The surface covered by this nanobody lay mainly on helical stretches of the bacterial molecular chaperone Skp, where leucine, methionine and valine side chains sat among charged and polar ones. All structures here were computed, and every statement about binding is a prediction drawn from a modelled interface, not a measurement.

Target sequence: MLAAAAWLLLLGWTAPGWTAQSVHIGVVDVQQVLNQSQRGKTIKQKLDQEMALRQKDLDARQQEVVKLQAELEKQAPVLSEQAKREKFEVIQRKGRDVRRMAEDANRDLDKRVGEAEMEVTREIFSVIQEYGKDQGYTIILTLERRTVAYNAAAVDITAEIIKRYDSKQK

Starting nanobody: DVQLVESGGGLVQPGGSLRLSCVASGFLFKYYLMGWVRQAPGKGLEWVSEITPLGGIDYADSVKGRFAISRDNAKNTLYLQMNRLKPEDTAVYYCARGEVSRRGFDYAGQGTQVTVSS

A model of the two together, with the target as the first chain:
């Protein structure tokens, strides 16, 4: 009777009030998720291939214009004024076409990059939200200089987010 | 989110040189038009230079031949090498991101002060 009562009194001293929830904080570098995820790598590979092809085509066309200019310069002493004007006009037209093609290529690239970044960013944030709920996070912050001045490596979950994102693709 | 952080400004004598840097984050830097604008004391914004993803470079007439824009895509960093500086180059220099369509820049940094004075 007295031994059992002593046991019950010891249990009564564990106050329930401050077994408060542990705070579980994560930090994610979204730029690193973009750069190192499979989807991010695939999009960059496609963009790099398109840029290289467009650059090669633009360079070849620009070199044609330069070559024609050099040829006209060599031939000028033996050409009529009409022949010089005709060749100059062709060269000027080709030069304008190259500039227009470069502008169009850059504009198309701007559109494609903007669309890809918007879509991938939306996907990454969805993954972050799902991961935080699944793993019991209190808050997950994106790594930005104005919002996260310091974080310990232990709270950095970027690698886990990349892994989760990659598992959801395809 | 898009962030652009400029550095490398300071006080320099006329004829001197400075190299400005801009570290970018929050976007795929390699694929964007990047540029520099400046604001002299009591003046509006002046476009200085830009560089496209496909290697096009352009300068304002006032700096052509003295300034050189470049980018290091591996470091997400934009540069402006400024040579033969004049008192008229005194300004806050802003790094900016934009589109080739020339609808203007859509993001700019906080700026770095360049002062050219004897």
């Amino acid at each position: 009777m007295l031994a059992a009562a002593a046991w019950l009194l010891l249990l009564g001293w564990t106050a329930p009030g401050w077994t408060a929830q542990s705070v579980h904080i994560g930090v994610v570098d979204v730029q690193q998720v973009l750069n190192q995820s499979q989807r991010g790598k695939t999009i960059k590979q496609k963009l790099d291939q398109e840029m290289a092809l467009r650059q090669k085509d633009l360079d070849a066309r620009q070199q044609e214009v330069v070559k024609l200019q050099a040829e006209l310069e060599k031939q000028a002493p033996v050409l009529s004024e009409q022949a010089k004007r005709e060749k100059f006009e062709v060269i000027q037209r080709k030069g304008r076409d190259v500039r227009r093609m470069a502008e169009d290529a850059n504009r198309d690239l701007d559109k494609r990059v903007g669309e890809a970044e918007m879509e991938v960013t939306r996907e990454i944030f969805s993954v972050i939200q799902e991961y935080g709920k699944d793993q019991g996070y209190t808050i997950i912050l994106t790594l930005e200089r104005r919002t996260v001045a310091y974080n310990a490596a232990a709270v950095d979950i970027t690698a886990e987010i990349i892994k989760r994102y990659d598992s959801k693709q395809k | 989110d898009v962030q652009l952080v400029e550095s490398g400004g300071g006080l320099v004598q006329p004829g001197g040189s400075l190299r400005l840097s801009c570290v970018a984050s929050g976007f795929l830097f390699k694929y964007y038009l990047m540029g520099w604008v400046r604001q002299a004391p009591g003046k509006g914004l002046e476009w200085v230079s830009e560089i496209t993803p496909l290697g096009g470079i352009d300068y304002a007439d006032s700096v052509k031949g003295r300034f050189a824009i470049s980018r290091d895509n591996a470091k997400n960093t934009l540069y402006l090498q400024m040579n033969r500086l004049k008192p008229e180059d005194t300004a806050v220099y802003y790094c900016a991101r934009g589109e080739v369509s020339r609808r203007g820049f859509d993001y700019a940094g906080q700026g770095t002060q360049v002062t050219v004075s004897s």

Residues are numbered sequentially along each chain, not by an antibody scheme. At the start, binder Leu28, Lys30, Tyr31 and Tyr32 met a patch that included target Lys44, Asp48, Met51, Val113 and Glu117. Binder Pro53, Leu54, Glu99 and Val100 lay around target Asn106, Leu109 and Asp110. Each variant was made from the best design so far, called the reference, and compared with it.

## Glu99→Arg

Binder Glu99, which rested against target Asp110, was replaced with arginine. The modelled interaction got much stronger, and this variant became the reference. Arg99 formed a salt bridge with Asp110 and a hydrogen bond to its backbone. The gain probably came from removing one of two neighbouring negative charges and giving the aspartate a hydrogen-bond donor.

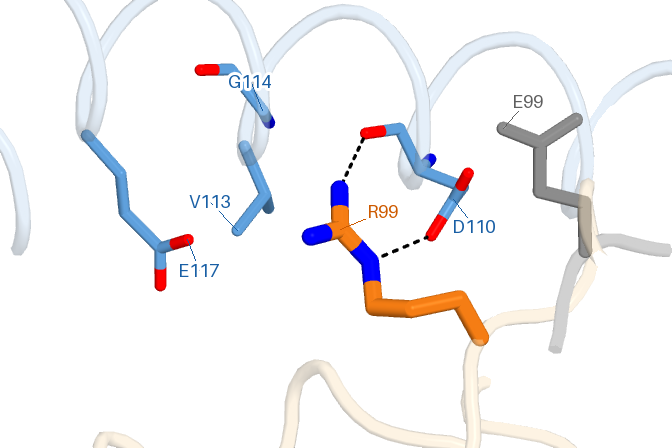
Glu99→Arg near target Asp110, Val113 and Glu117, with the old side chain gray, the new one orange and target residues blue. Dashes in these pictures mark polar contacts in a single prediction; the description keeps to bonds found in a majority of the models.

## Val100→Leu

Binder Val100 touched target Asn106, Arg107 and Asp110 before being lengthened to leucine. The substitution was computed to be unfavorable and was dropped. Leu100 still met Asn106 and Asp110, with a backbone hydrogen bond to the latter, but lost Arg107. Binder Arg99 also lost its bond to the Asp110 backbone, suggesting that the larger side chain disturbed the loop's fit.

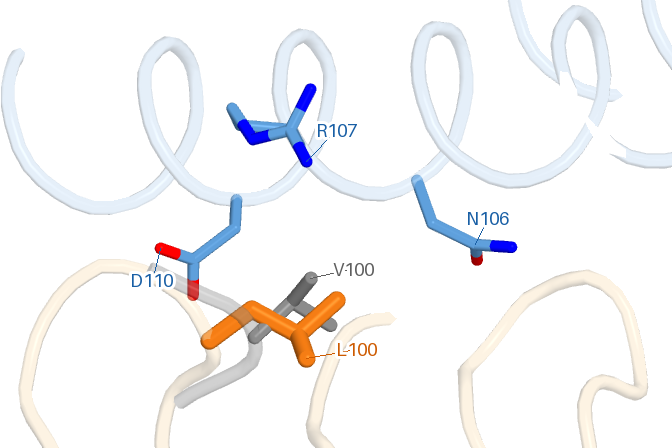
Val100→Leu beside target Asn106, Arg107 and Asp110.

## Pro53→Ser

Serine took the place of binder Pro53, which lay against target Leu109. This was expected to reduce affinity greatly, so proline stayed. The nanobody could no longer be placed reliably on the target. Proline may supply both a nonpolar contact and a restrained loop shape, neither of which serine offers.

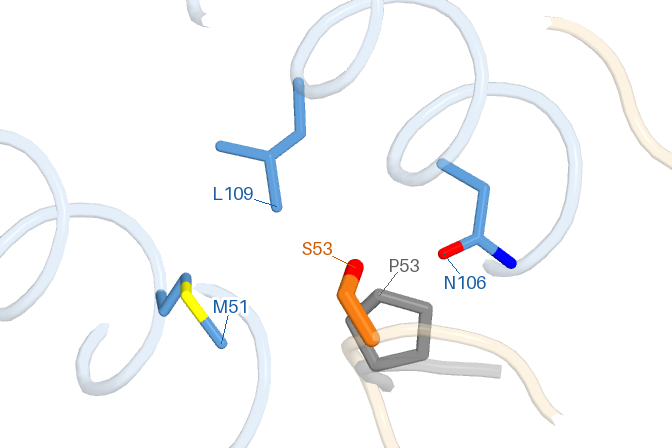
Pro53→Ser with target Met51, Asn106 and Leu109.

## Gly56→Leu and Val100→Asn

Binder Gly56, which had no consistent target contact, became leucine, while Val100, against target Asn106, Arg107 and Asp110, became asparagine. The pair was computed to be favorable, and both substitutions entered the reference.

Leu56 reached target Arg99, Ala102 and Glu103, and binder Asp58 gained a salt bridge to that arginine (a different residue from the binder's own Arg99). Asn100 touched Asn106 and Asp110, bonding to the latter through its backbone. The added surface at position 56 was a plausible cause, but this variant alone could not separate the two substitutions.

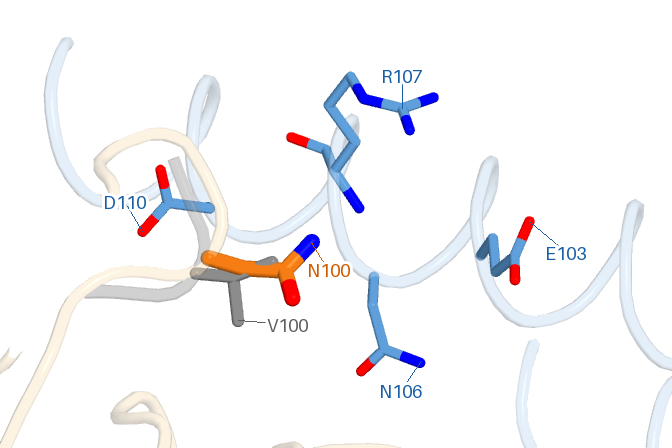
Val100→Asn near target Glu103, Asn106, Arg107 and Asp110.

## Gly26→Gln

Binder Gly26, which only grazed target Gln31, was changed to glutamine. Predicted affinity stayed about the same, and the reference was retained. Gln26 was just as loosely associated with Gln31, so the added side chain apparently found little to hold. New contacts elsewhere, from binder Asp1 to target Arg146 and binder Tyr107 to target Arg145, brought no evident benefit.

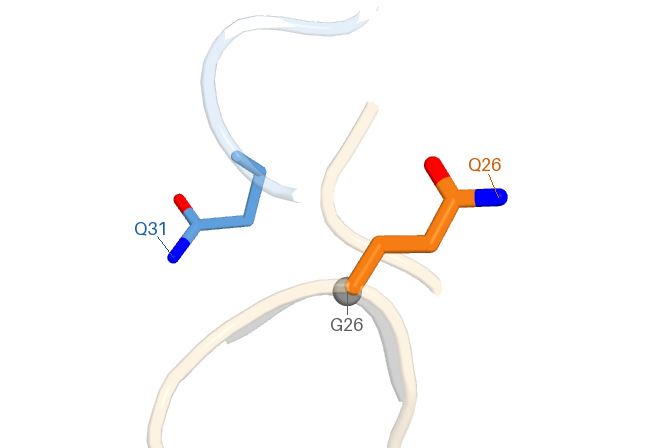
Gly26→Gln next to target Gln31.

## Leu56→Glu

Glutamate replaced binder Leu56, which lay across target Arg99, Ala102 and Glu103. The modelled interaction got weaker, and leucine was kept. Glu56 touched only Ala102, and the salt bridge from binder Asp58 to target Arg99 disappeared. A carboxylate probably covered this surface less well than leucine and may have been repelled by Glu103, despite the nearby arginine.

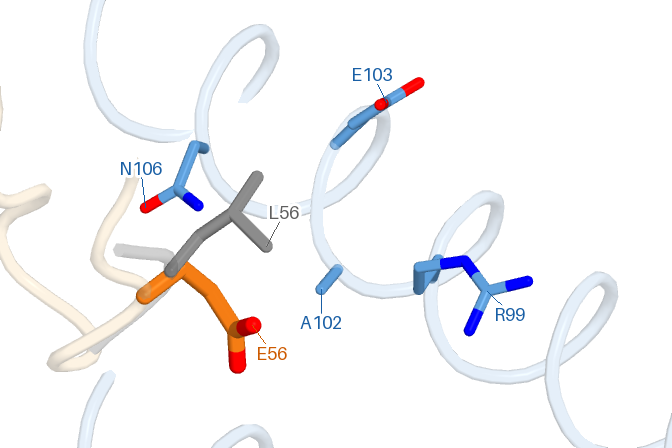
Leu56→Glu among target Arg99, Ala102, Glu103 and Asn106.

## Leu54→Gln and Arg99→Tyr

Binder Leu54, nestled among target Met51, Arg54, Gln55, Leu58, Ala105 and Asn106, became glutamine. Binder Arg99, the salt-bridge partner of target Asp110, became tyrosine. Together they were computed to be highly unfavorable, and neither was kept. No dependable binding geometry emerged. A polar amide in a largely nonpolar site, the loss of the salt bridge, or both could have been responsible.

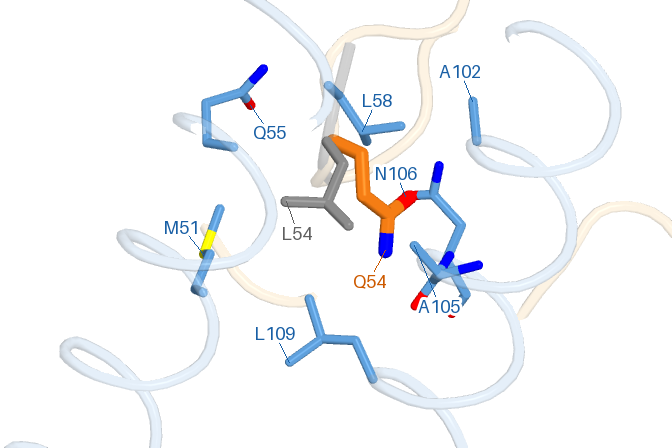
Leu54→Gln, with the variant laid onto the earlier design's pose, near target Met51, Leu58 and Ala105.

## Arg99→Glu

Binder Arg99, paired with target Asp110, was returned to the original glutamate. A large reduction in affinity was expected, and arginine remained. Glu99 made only marginal contact with Asp110, without the salt bridge or hydrogen bond. This again suggested that an acid was poorly tolerated opposite the aspartate.

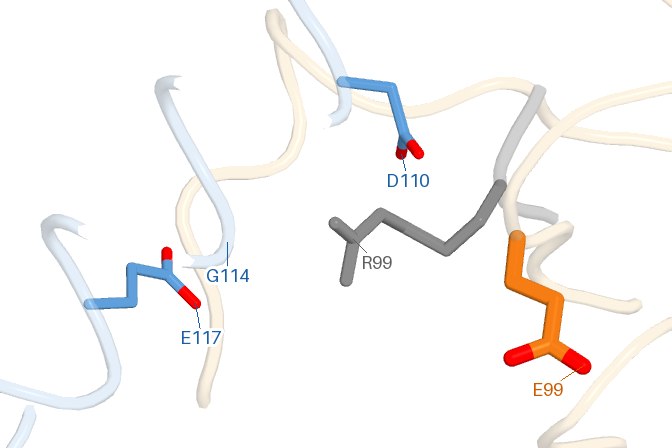
Arg99→Glu near target Asp110, Gly114 and Glu117.

## Tyr31→Arg

Binder Tyr31 lay against target Leu47, Met51 and Val113 and hydrogen-bonded to Asp48 and the Lys44 backbone. With arginine in its place, the modelled interaction got far weaker, and the variant was set aside. Its position on the target was too uncertain to assign contacts. Although arginine could in principle pair with Asp48, it probably could not replace an aromatic ring on the three nonpolar side chains.

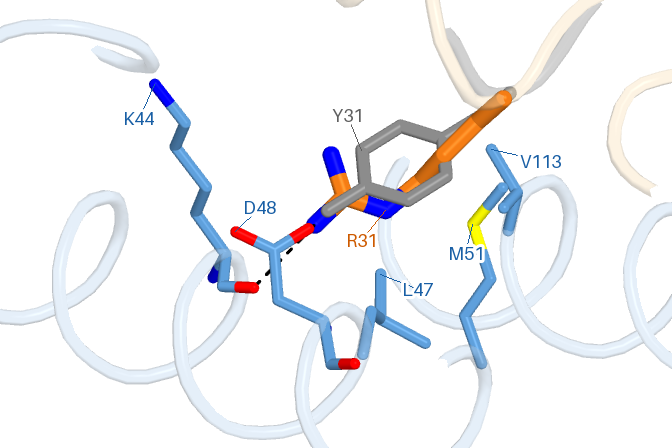
Tyr31→Arg with target Lys44, Leu47, Asp48, Met51 and Val113.

## Pro53→Phe and Asn100→Leu

Phenylalanine replaced binder Pro53 beside target Leu109, and leucine replaced binder Asn100 beside target Asn106 and Asp110. The combination was computed to be strongly unfavorable and was discarded.

Phe53 touched Asn106, Leu109 and Asp110, Leu100 preserved the asparagine's contacts, and binder Asp1 lost target Glu144 and Arg145. These contacts did not readily explain so large a drop. Other variants had lost ground by removing Pro53 or introducing Leu100, so either substitution may have contributed.

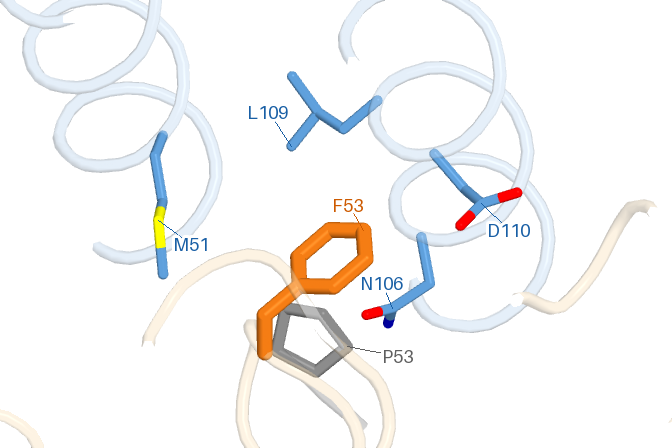
Pro53→Phe beside target Met51, Asn106, Leu109 and Asp110.

## Arg99→His

Histidine was tried in place of binder Arg99, which held target Asp110 through a salt bridge and a hydrogen bond. The modelled interaction was essentially unchanged, so the reference kept arginine. His99 stayed against Asp110 and hydrogen-bonded to it. A suitable donor therefore seemed sufficient here, even without a salt bridge.

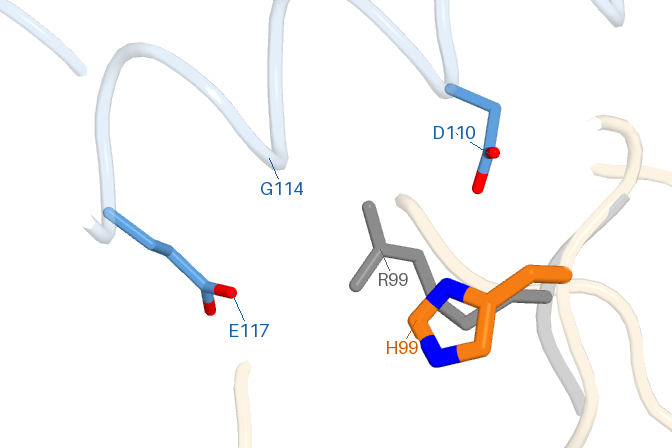
Arg99→His near target Asp110, Gly114 and Glu117.

## Thr52→Arg

Binder Thr52, which touched and hydrogen-bonded to target Asn106, became arginine. The substitution was computed to be roughly neutral and was not adopted. Arg52 remained against Asn106 but lost the hydrogen bond and approached the like charge of target Arg99. Continued contact with Asn106 may have been enough to make those costs tolerable.

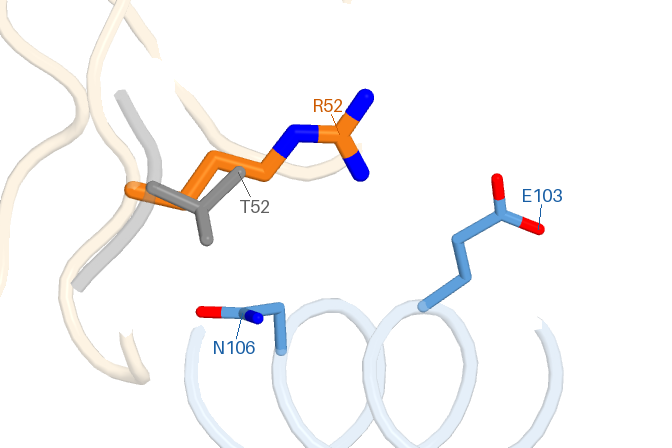
Thr52→Arg beside target Glu103 and Asn106.

## Lys30→Arg and Leu54→Thr

Binder Lys30, salt-bridged to target Asp48, became arginine, and binder Leu54, in the site around target Met51, Leu58 and Ala105, became threonine. The pair was expected to reduce affinity sharply and was not carried forward. Modelling gave no trustworthy arrangement of the complex. Arginine preserves the positive charge, making the shorter, more polar threonine the likelier cause, though neither substitution was tested alone.

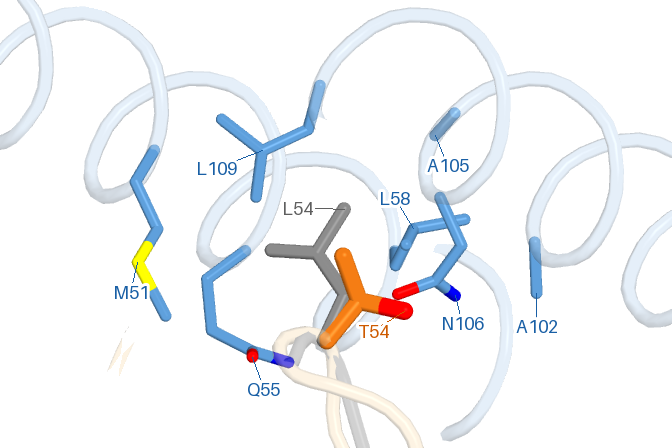
Leu54→Thr, with the variant superimposed on the earlier design's pose, near target Met51, Leu58 and Leu109.

## Tyr31→Glu

Glutamate replaced binder Tyr31, whose ring covered target Leu47, Met51 and Val113 next to its hydrogen-bond partner Asp48. The modelled interaction became much weaker, and tyrosine stayed. The variant had no well-defined placement. It presumably lost the ring's nonpolar contacts while also bringing a negative charge toward Asp48.

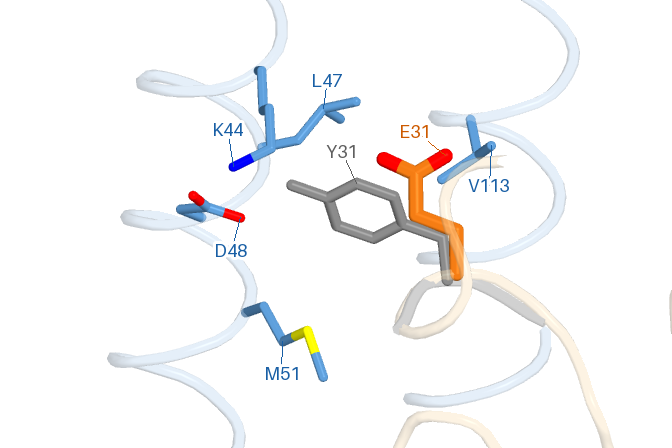
Tyr31→Glu, with the variant laid onto the earlier design's pose, near target Leu47, Asp48, Met51 and Val113.

## Thr52→Gly

Changing binder Thr52 to glycine removed the side chain that lay against target Asn106. This was computed to be unfavorable, leaving the reference as it was. Gly52 scarcely reached Asn106, and binder Leu54 also lost its contacts with that residue and its packing against target Gln55. Since arginine had been tolerated, having a side chain here may help seat the loop, whereas glycine may leave it too flexible.

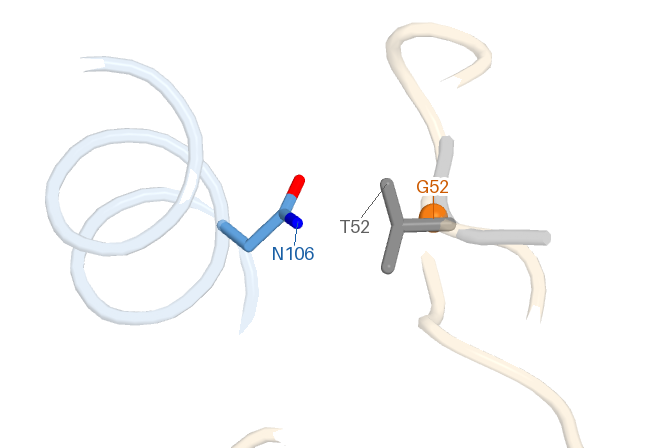
Thr52→Gly next to target Asn106.

## Leu54→Asp

Binder Leu54, surrounded by target residues including Met51, Leu58 and Ala105, was changed on its own to aspartate. Affinity was expected to fall steeply, and leucine was retained. No reliable bound structure was obtained. Burying a short, charged side chain between the target's helical stretches was probably costly, in line with both double variants that had put polar residues here.

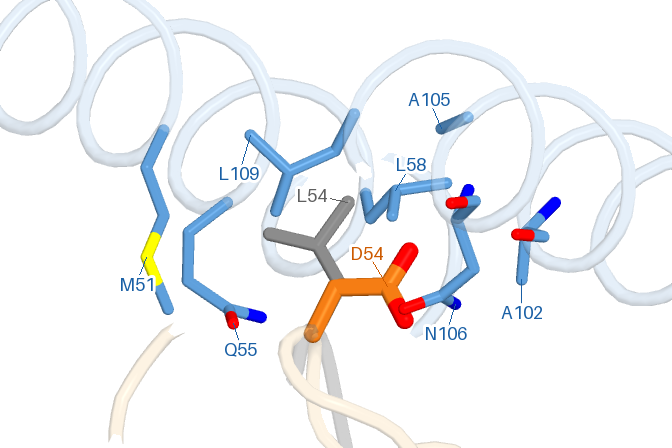
Leu54→Asp, with the variant overlaid on the earlier design's pose, among target Met51, Leu58, Ala105 and Leu109.

## Phe27→Trp

Binder Phe27, in only glancing contact with target Gln31, was enlarged to tryptophan. The modelled interaction held about steady, and phenylalanine stayed. Trp27 nevertheless touched target Leu34, Asn35, Gly40, Ile43, Lys44, Glu117 and Val120, with hydrogen bonds to Gln31 and the Leu34 backbone. The contacts did not explain the lack of gain, a reminder that a broader footprint need not raise predicted affinity.

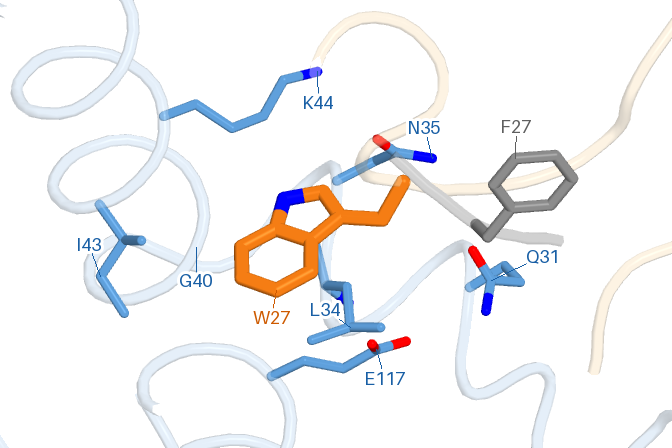
Phe27→Trp, with the old binder laid onto the new pose, near target Gln31, Leu34, Ile43 and Lys44.

## Asn100→Val

Binder Asn100, which touched target Asn106 and Asp110 and bonded to Asp110 through its backbone, was returned to valine. The substitution was expected to enhance affinity, and the variant became the reference. Val100 kept both neighbours without that hydrogen bond. Elsewhere, binder Lys30 gained contact with target Met51, and binder Tyr31 bonded to the backbone of target Asp48. Compact, beta-branched valine may fit this loop better than either asparagine or leucine.

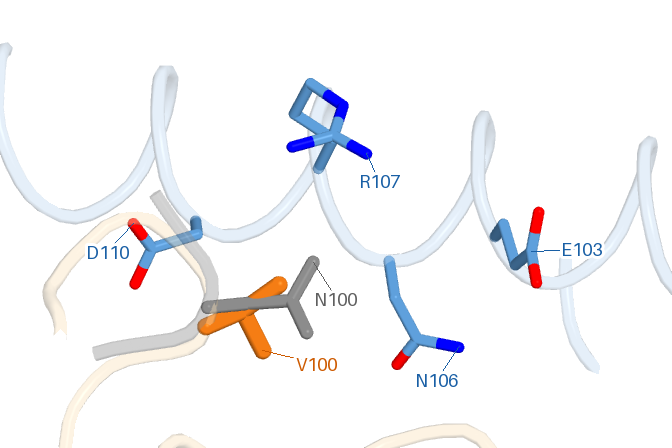
Asn100→Val beside target Glu103, Asn106, Arg107 and Asp110.

## The resulting design

The Asn100→Val variant was the best design overall: DVQLVESGGGLVQPGGSLRLSCVASGFLFKYYLMGWVRQAPGKGLEWVSEITPLGLIDYADSVKGRFAISRDNAKNTLYLQMNRLKPEDTAVYYCARGRVSRRGFDYAGQGTQVTVSS

It differed from the start only by Gly56→Leu and Glu99→Arg. Its interface was predicted with confidence, and its modelled interaction was much stronger than that of the starting nanobody. With valine restored at position 100, its advantage over the Glu99→Arg variant could be assigned to Leu56.

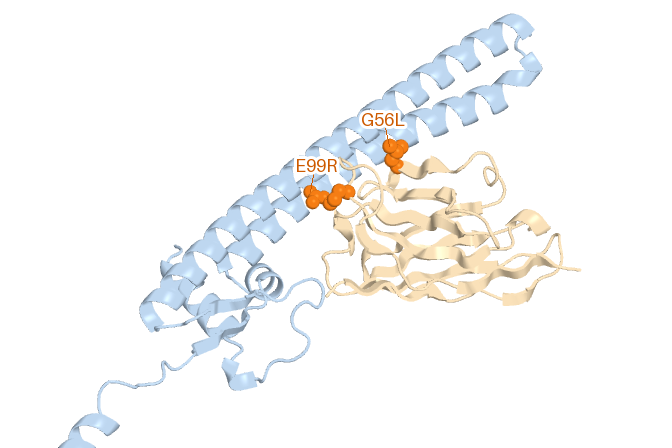
The whole final complex, with the target pale blue, the binder pale orange and side chains that differ from the start as orange spheres.

## What the predictions favored on Skp

The predictions favored a nonpolar core built on binder Tyr31 and Leu54. The tyrosine covered target Leu47, Met51 and Val113 while hydrogen-bonding to Asp48, and the leucine filled the site lined by target Met51, Leu58, Ala105 and Leu109. Beside that leucine, proline was preferred at binder position 53, as was a side chain at 52 able to reach target Asn106. Binder Leu56 extended the interface to target Arg99 and Glu103.

Around this core, the favored design complemented the target's charges. Target Asp110 was best met by arginine or histidine at binder position 99, with a compact valine at 100 and hydrogen bonds from Ser101. Binder Lys30 and Asp58 formed salt bridges with target Asp48 and Arg99, respectively, although their individual contributions were not tested.

Larger residues at binder positions 26 and 27 offered no predicted advantage. The predictions argued against acids at 54, 56 or 99, either charge at 31, glycine at 52, replacement of Pro53, and leucine or asparagine in place of Val100.